Q: How does this 64-residue minibinder sit on its target, RNA polymerase subunit sigma-24 from Planctomycetota?

Target: MESADRKDIAACLNGDKNSYANLVRRYEKQITKLMWRFSRDPRVCEELVQEVFVEAYLSLSSYRGEAPFLHWMRRIGSRVGYRFWKQQAKAKSTVPLADFDAIETEAVDKVDPSVAAEILHSLLAQLPRADRLVLMLMYFEKCSTKQIAEQMGWSRAVVKMRAFRARRKLKTIAERENLWEKLGWIH

Starting design: MTKEEVRELYREVRKKDLGSSPFSDFFLFFESDKELFSNFEKMLEKYDRYFEGGDDDLDDDLDD

Predicted structure:
């Protein structure tokens, strides 16, 4: 996998445009799974995936091979996704409101994973976008504070502060809306 | 390639190999949601320890 990436990247940089199609085929599914975390609209999600591959191509000469190509691509995906959230915030009346009341399920041990995911996405959407991103990178992408700081161009202190505030806001909203019980995690 | 040429390449690959509709990704969406749920559950376990041992304290944030 990694040696095939090196060959395709080198071919792209030497002018073989068709080798980029190999990288798209290899990684499109992983990038789709990542971008779904930034938008629950399948059409928007596909547009975001497309933009990740556009940005990756234009930046391809900057890839040093220090990390696996997929990890480098996911860093681009996180920036594209964060930029999308920033653009959403500027759009008039387009920020989704959380509707926890539309989720009418009793708190039980066996919550349907699809229902749980909708609750979690709605909860995360209540956080400021930078706080939401830090939680996603730290706990879902397993990034360290150092890696997040490097990826986003923030100090490690800012990353720690945002992580702490994001967890506190998350707790406050979830307790107010009784979401831990609805997810079957705390009773 | 230009930005638009890359977009055309992506669309061709997706149409030929992956499906022409963004809605054809339902299994990938489900996989992503399962991963989110699992990781958030682990984060909740961490929150229980954190809140028991130091509510509103910045000192003991987890760096590991």
């Amino acid at each position: 996998m990694e040696s095939a990436d090196r060959k395709d990247i080198a071919a792209c940089l030497n002018g073989d445009k068709n080798s980029y199609a190999n990288l798209v085929r290899r990684y499109e599914k992983q990038i789709t799974k990542l971008m779904w975390r930034f938008s629950r609209d399948p059409r928007v999600c596909e547009e975001l995936v497309q933009e990740v591959f556009v940005e990756a191509y234009l930046s391809l000469s900057s890839y040093r091979g220090e990390a696996p190509f997929l990890h480098w691509m996911r860093r681009i995906g996180s920036r594209v996704g964060y930029r999308f959230w920033k653009q959403q915030a500027k759009a008039k009346s387009t920020v989704p409101l959380a509707d926890f009341d539309a989720i009418e399920t009793e708190a039980v041990d066996k919550v349907d994973p699809s229902v749980a995911a909708e609750i979690l996405h709605s909860l995360l959407a209540q956080l400021p976008r930078a706080d939401r991103l830090v939680l996603m990178l730290m706990y879902f992408e397993k990034c360290s504070t150092k890696q997040i700081a490097e990826q986003m161009g923030w100090s490690r202190a800012v990353v720690k502060m945002r992580a702490f505030r994001a967890r506190r806001k998350l707790k406050t909203i979830a307790e107010r809306e009784n979401l831990w019980e609805k997810l079957g995690w705390i009773h | 390639m230009t930005k638009e040429e890359v977009r055309e390449l992506y669309r061709e690959v997706r149409k030929k190999d992956l499906g022409s509709s963004p809605f054809s990704d339902f299994f990938l969406f489900f996989e992503s949601d399962k991963e989110l749920f699992s990781n958030f559950e682990k984060m909740l376990e961490k929150y229980d320890r954190y809140f028991e041992g130091g509510d509103d304290d910045l000192d003991d944030d987890l760096d590991d």

A: Its first helix lays V6 and Y10 against a hydrophobic target patch that includes Y20, F53 and V54. Its second crosses the target's K33 and W36, then brings L36, F37, F40 and L44 to a surface lined by the target's L120, F140, W180 and W185. All structures and outcomes here are computed by a model judging predicted interfaces, not measured. Each trial is compared with the parent sequence, the best design up to that point.

Q: What does L44Y do in the first trial?

A: It ranks better and enters the parent sequence. Tyrosine meets the same target residues as leucine, W180 and W185, and its ring may suit these tryptophans better. The binder's nearby Y47 also gains contact with the target's W180 and a hydrogen bond to its E175.

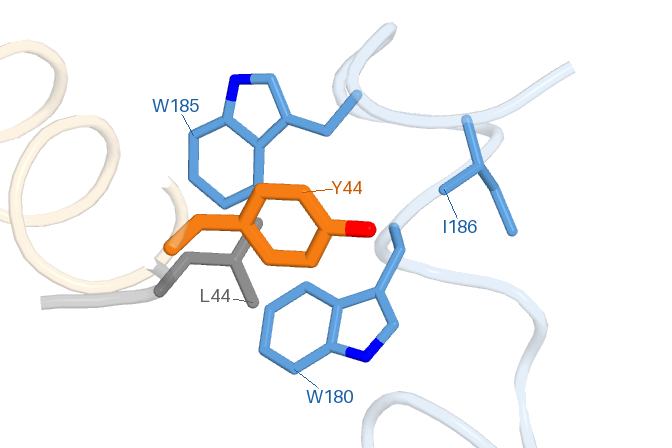
L44Y is shown with the old side chain gray, the new one orange, and target residues W180, W185 and I186 blue. In every panel, a dashed line is a polar contact in that particular model; some don't hold up in repeat predictions, and the text doesn't count them.

Q: And L28T+N39T+D48Y, along the second helix?

A: The modelled interface improves, and all three are carried forward. T28 keeps leucine's contacts with the target's K29, T32 and K33, while T39 reaches the target's Y139 as well as F140. Where D48 has no steady partner, Y48 lies against the target's R167, K171 and W180 and hydrogen-bonds to the R167 backbone. That added surface is a plausible cause, though no change is tested alone.

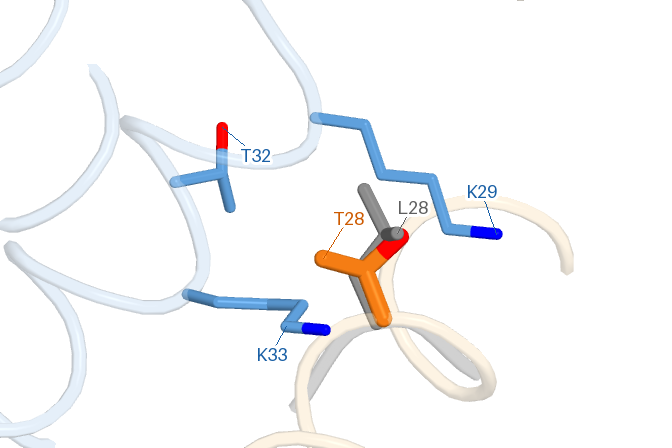
L28T appears with target residues K29, T32 and K33.

Q: How does R11Q+S32A+E35Q fare?

A: It ranks about level, so the parent sequence stays. Q11 hydrogen-bonds to the target's Q50, A32 loses serine's bond to the target's K33 backbone, and Q35 trades salt bridges with the target's K33 and R37 for a hydrogen bond to R37. These effects may cancel, or each may be small.

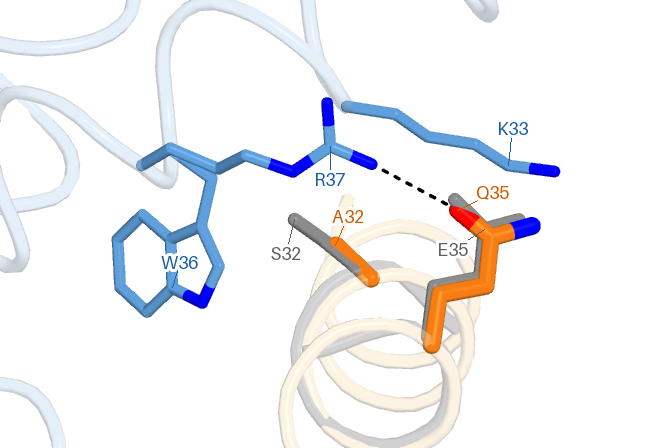
S32A and E35Q are drawn with target residues K33, W36 and R37.

Q: What about V6D+Y10T+L18R in the first helix?

A: It scores far below the parent sequence and is dropped. D6 loses valine's contacts with the target's Y20 and V54. T10 touches the target's F53 and V54 but lacks tyrosine's reach to V24, E46, V49 and Q50. Putting a charge on a hydrophobic patch and removing a large ring probably outweigh R18's new salt bridges with the target's E28 and E46, although the effects cannot be separated.

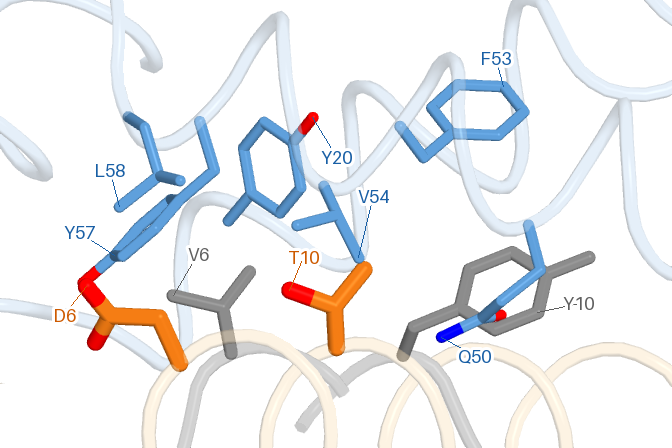
Y10T and V6D are shown, with the old binder laid onto the new pose, beside target residues Y20, Q50, F53, V54, Y57 and L58.

Q: What happens with L36M?

A: It is predicted to be harmless, but brings no gain and is not kept. In the middle of the second helix, methionine retains the target's H121 and F140 and exchanges A117 for L120, so either hydrophobic side chain seems to fit.

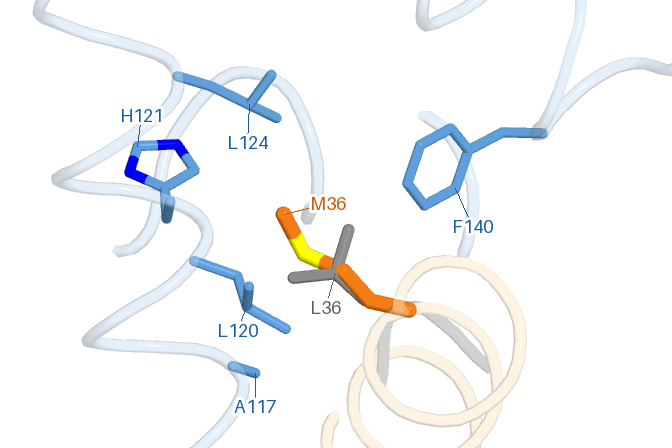
L36M is shown among target residues A117, L120, H121, L124 and F140.

Q: And L36I+F37L?

A: The ranking hardly moves, and the parent sequence stands. I36 keeps the target's H121 and F140 and trades A117 for R37 and L120. L37 holds phenylalanine's target partners, A116 and W185, and adds P113, suggesting that a ring is unnecessary there.

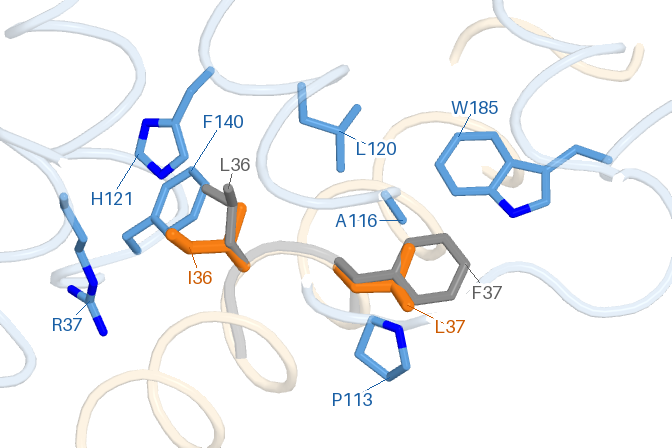
L36I and F37L appear with target residues R37, P113, A116, L120, H121, F140 and W185.

Q: What comes of F30Y+F37L+D59N?

A: This too ranks about the same and is left behind. Y30 touches the target's P113 just as phenylalanine does, and L37 again adds that proline. In the binder's tail, N59 meets the target's F164 with no evident benefit.

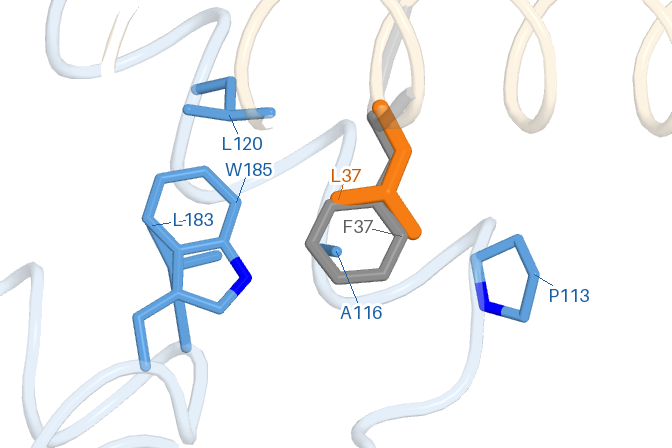
F37L is drawn with target residues P113, A116, L120, L183 and W185.

Q: How does L9I+K16E do?

A: It is predicted to be helpful, and both changes join the parent sequence. In the first helix, I9 keeps the target's A21 but loses Y20. E16 forms a salt bridge with the target's R25, where lysine has no steady contact, and the binder's E5 and D17 gain bridges to the target's K17 and K29. Better charge matching along this basic stretch is a likely explanation, but neither change is isolated.

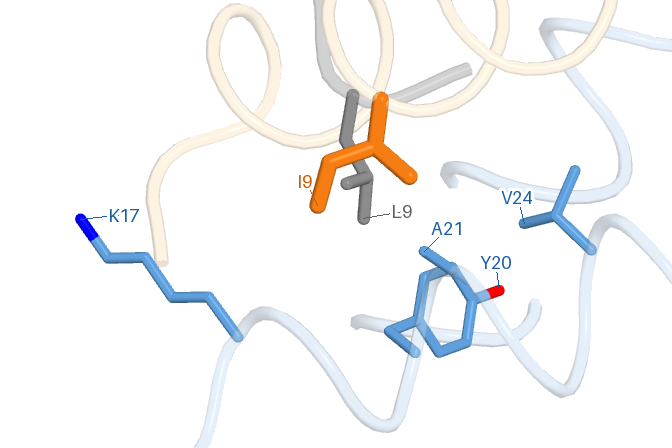
L9I is shown beside target residues K17, Y20, A21 and V24.

Q: What about F29I+L36D+D61F?

A: It scores level with the parent sequence and is not adopted. I29 keeps the target's W36 but loses T32 and P42. D36 forms a salt bridge with the target's R37 and a hydrogen bond to its H121, which may explain how a charge can replace leucine here. In the tail, F61 finds the target's K160 and M161, possibly offsetting losses elsewhere.

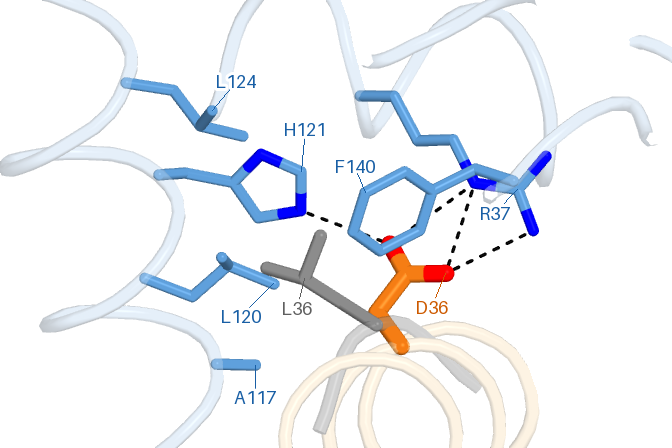
L36D appears with target residues R37, A117, L120, H121, L124 and F140.

Q: And L36D+Y44L?

A: The modelled interface deteriorates, so the pair is dropped. D36 again bridges to the target's R37, now without the H121 hydrogen bond, and the binder's E35 loses its own bridge to that arginine. L44 still touches the target's W180 and W185. Since L44Y alone ranks better, reversing it probably contributes, though D36 may share the cost.

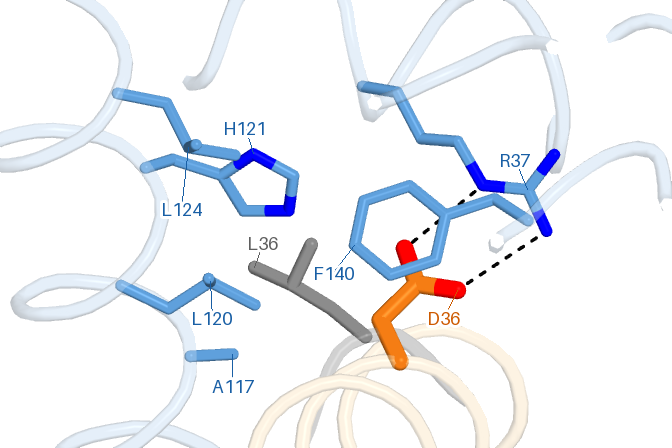
L36D is drawn among target residues R37, A117, L120, H121, L124 and F140.

Q: What does M43L do?

A: It makes no real difference to the ranking and is not kept. Both side chains rest against the target's Y139, apparently serving equally well as a hydrophobic partner.

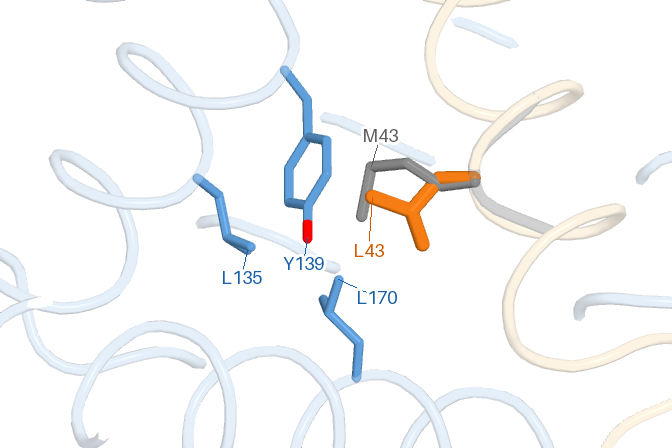
M43L is shown with target residues L135, Y139 and L170.

Q: And F23Q, in the loop between the helices?

A: It is predicted to be harmless, and the parent sequence stays. Neither residue has a steady target contact at this stage, which probably explains the tolerance.

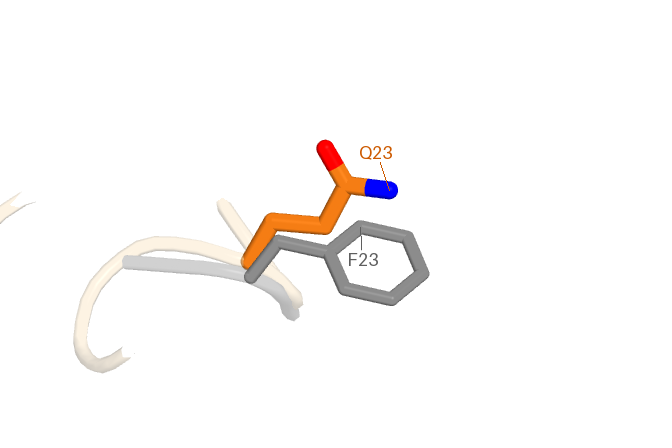
F23Q is shown with no target residue close enough to draw.

Q: How does I9M+S32T+L62E turn out?

A: It ranks worse and is discarded. M9 regains the target's Y20, but T32 loses serine's hydrogen bond to the target's K33 backbone, and E62 gives up leucine's contacts with the target's T145 and K160. The binder's D17 also loses its bridge to the target's K29. Alanine at binder position 32 lacks the same hydrogen bond in a level trial, so threonine's branched bulk or the other losses seem likelier causes.

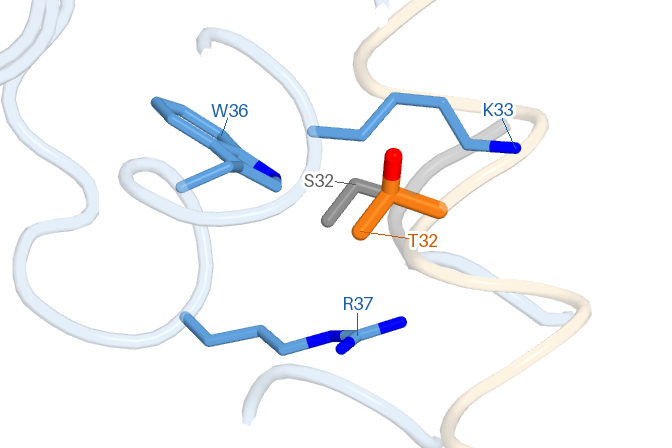
S32T appears beside target residues K33, W36 and R37.

Q: What about E41R+D61F?

A: The pair scores about the same and is not carried forward. R41 lies against the target's W185 as glutamate does, and F61 only grazes the target's K160. Aspartates in the binder's tail gain salt bridges with the target's K160, R167 and R168, but such pairs on a presumably mobile tail may be worth little.

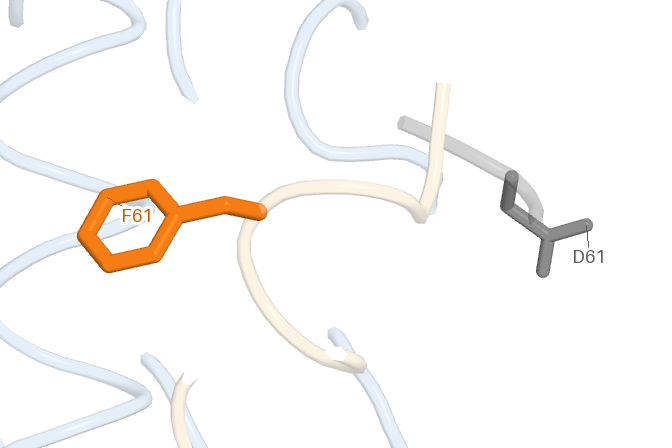
D61F is shown with the old binder laid onto the new pose and no target residue near enough to draw.

Q: What happens with R7K?

A: The ranking holds steady, as does the parent sequence. This first-helix lysine keeps the target's Q50 and adds V54, but loses arginine's salt bridge with the target's E51, which therefore looks dispensable.

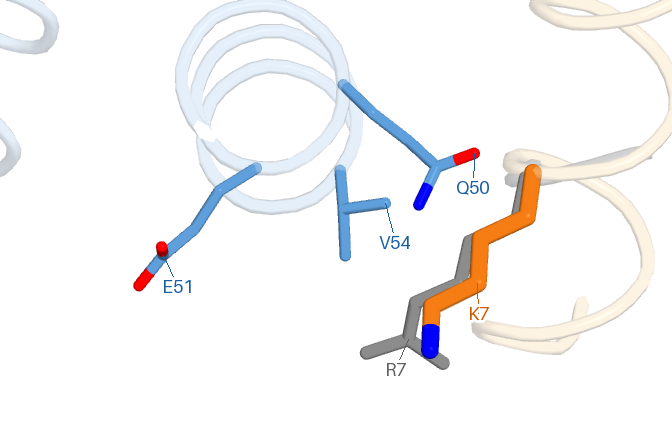
R7K is drawn with target residues Q50, E51 and V54.

Q: And R14K+D63S?

A: It ranks alongside the parent sequence without replacing it. R14 bridges to the target's E28 and E46, whereas K14 pairs only with E28, so a positive charge may be enough. Binder position 63 merely brushes the target either way.

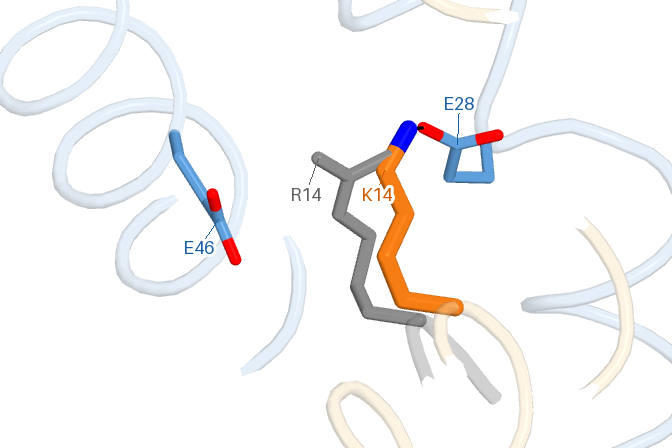
R14K appears with target residues E28 and E46.

Q: How does E35T fare?

A: It is predicted to be harmless, though it is not kept. Threonine gives up glutamate's salt bridges with the target's K33 and R37 and makes only faint contact. Those bridges may add little because water competes for exposed charges.

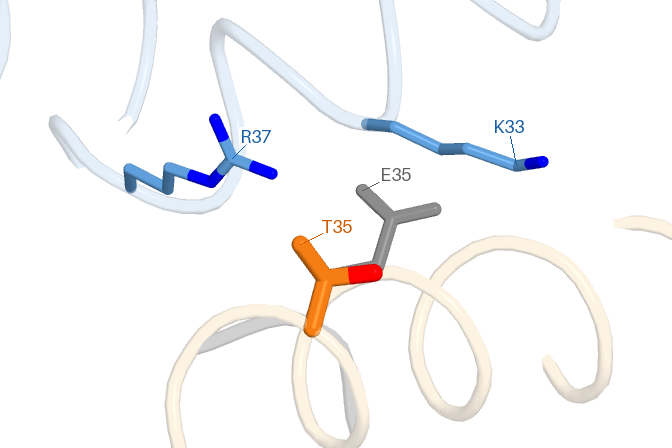
E35T is shown beside target residues K33 and R37.

Q: What does D17Q+S32Y do?

A: It ranks far worse and is rejected. Q17 loses aspartate's salt bridge with the target's K29, while also removing a like charge near the target's E28. Y32 still meets the target's K33 and W36, but its hydrogen bond goes to the backbone of K29 instead of K33, and the binder's T28 loses the target's T32. A large ring may disturb the close seating of the second helix, although the lost bridge could also matter.

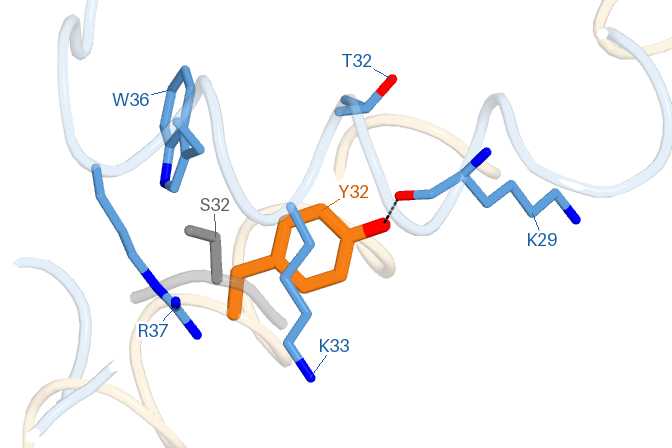
S32Y is drawn with target residues K29, T32, K33, W36 and R37.

Q: Which design is best overall?

A: The one carrying L9I+K16E+L28T+N39T+L44Y+D48Y. It ranks far better than the start, and its interface is predicted with confidence.

Final design: MTKEEVREIYREVRKEDLGSSPFSDFFTFFESDKELFSTFEKMYEKYYRYFEGGDDDLDDDLDD

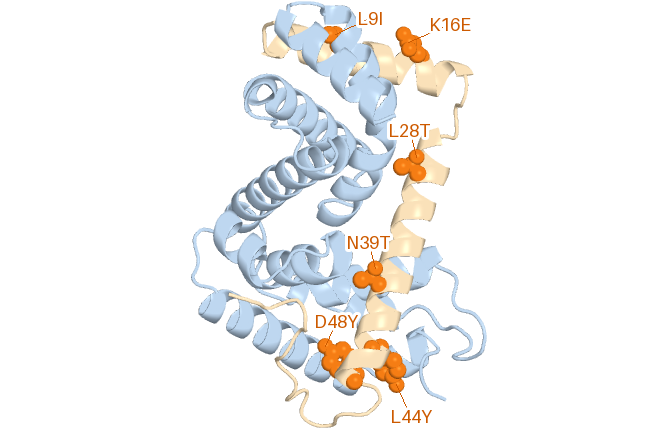
The whole final complex is shown with the target pale blue, the binder pale orange, and side chains that differ from the start as orange spheres.

Q: What does this target want from a binder?

A: On the first helix, the predictions favor a hydrophobic residue at 6 and a large aromatic at 10, covering the target's Y20, F53 and V54 patch. Beside these they favor matched charges: acids at binder positions 16 and 17 facing the target's R25 and K29, with either arginine or lysine at 14 facing its E28.

On the second helix, they favor a small residue at 32, against the target's K33 and W36, and tyrosines at 44 and 48 around the target's W180. Only the gain at 44 comes from a lone change; the other preferences are inferred from combinations. The binder's F40 sits among hydrophobic target residues but is never varied. Binder positions 7, 36, 37 and 43 accept similar side chains, and 23 and 35 tolerate quite different ones.

The predictions argue against a charge at 6 together with a small residue at 10, against bulk at 32, and against returning 44 to leucine. Extra salt bridges from the tail bring no evident predicted gain.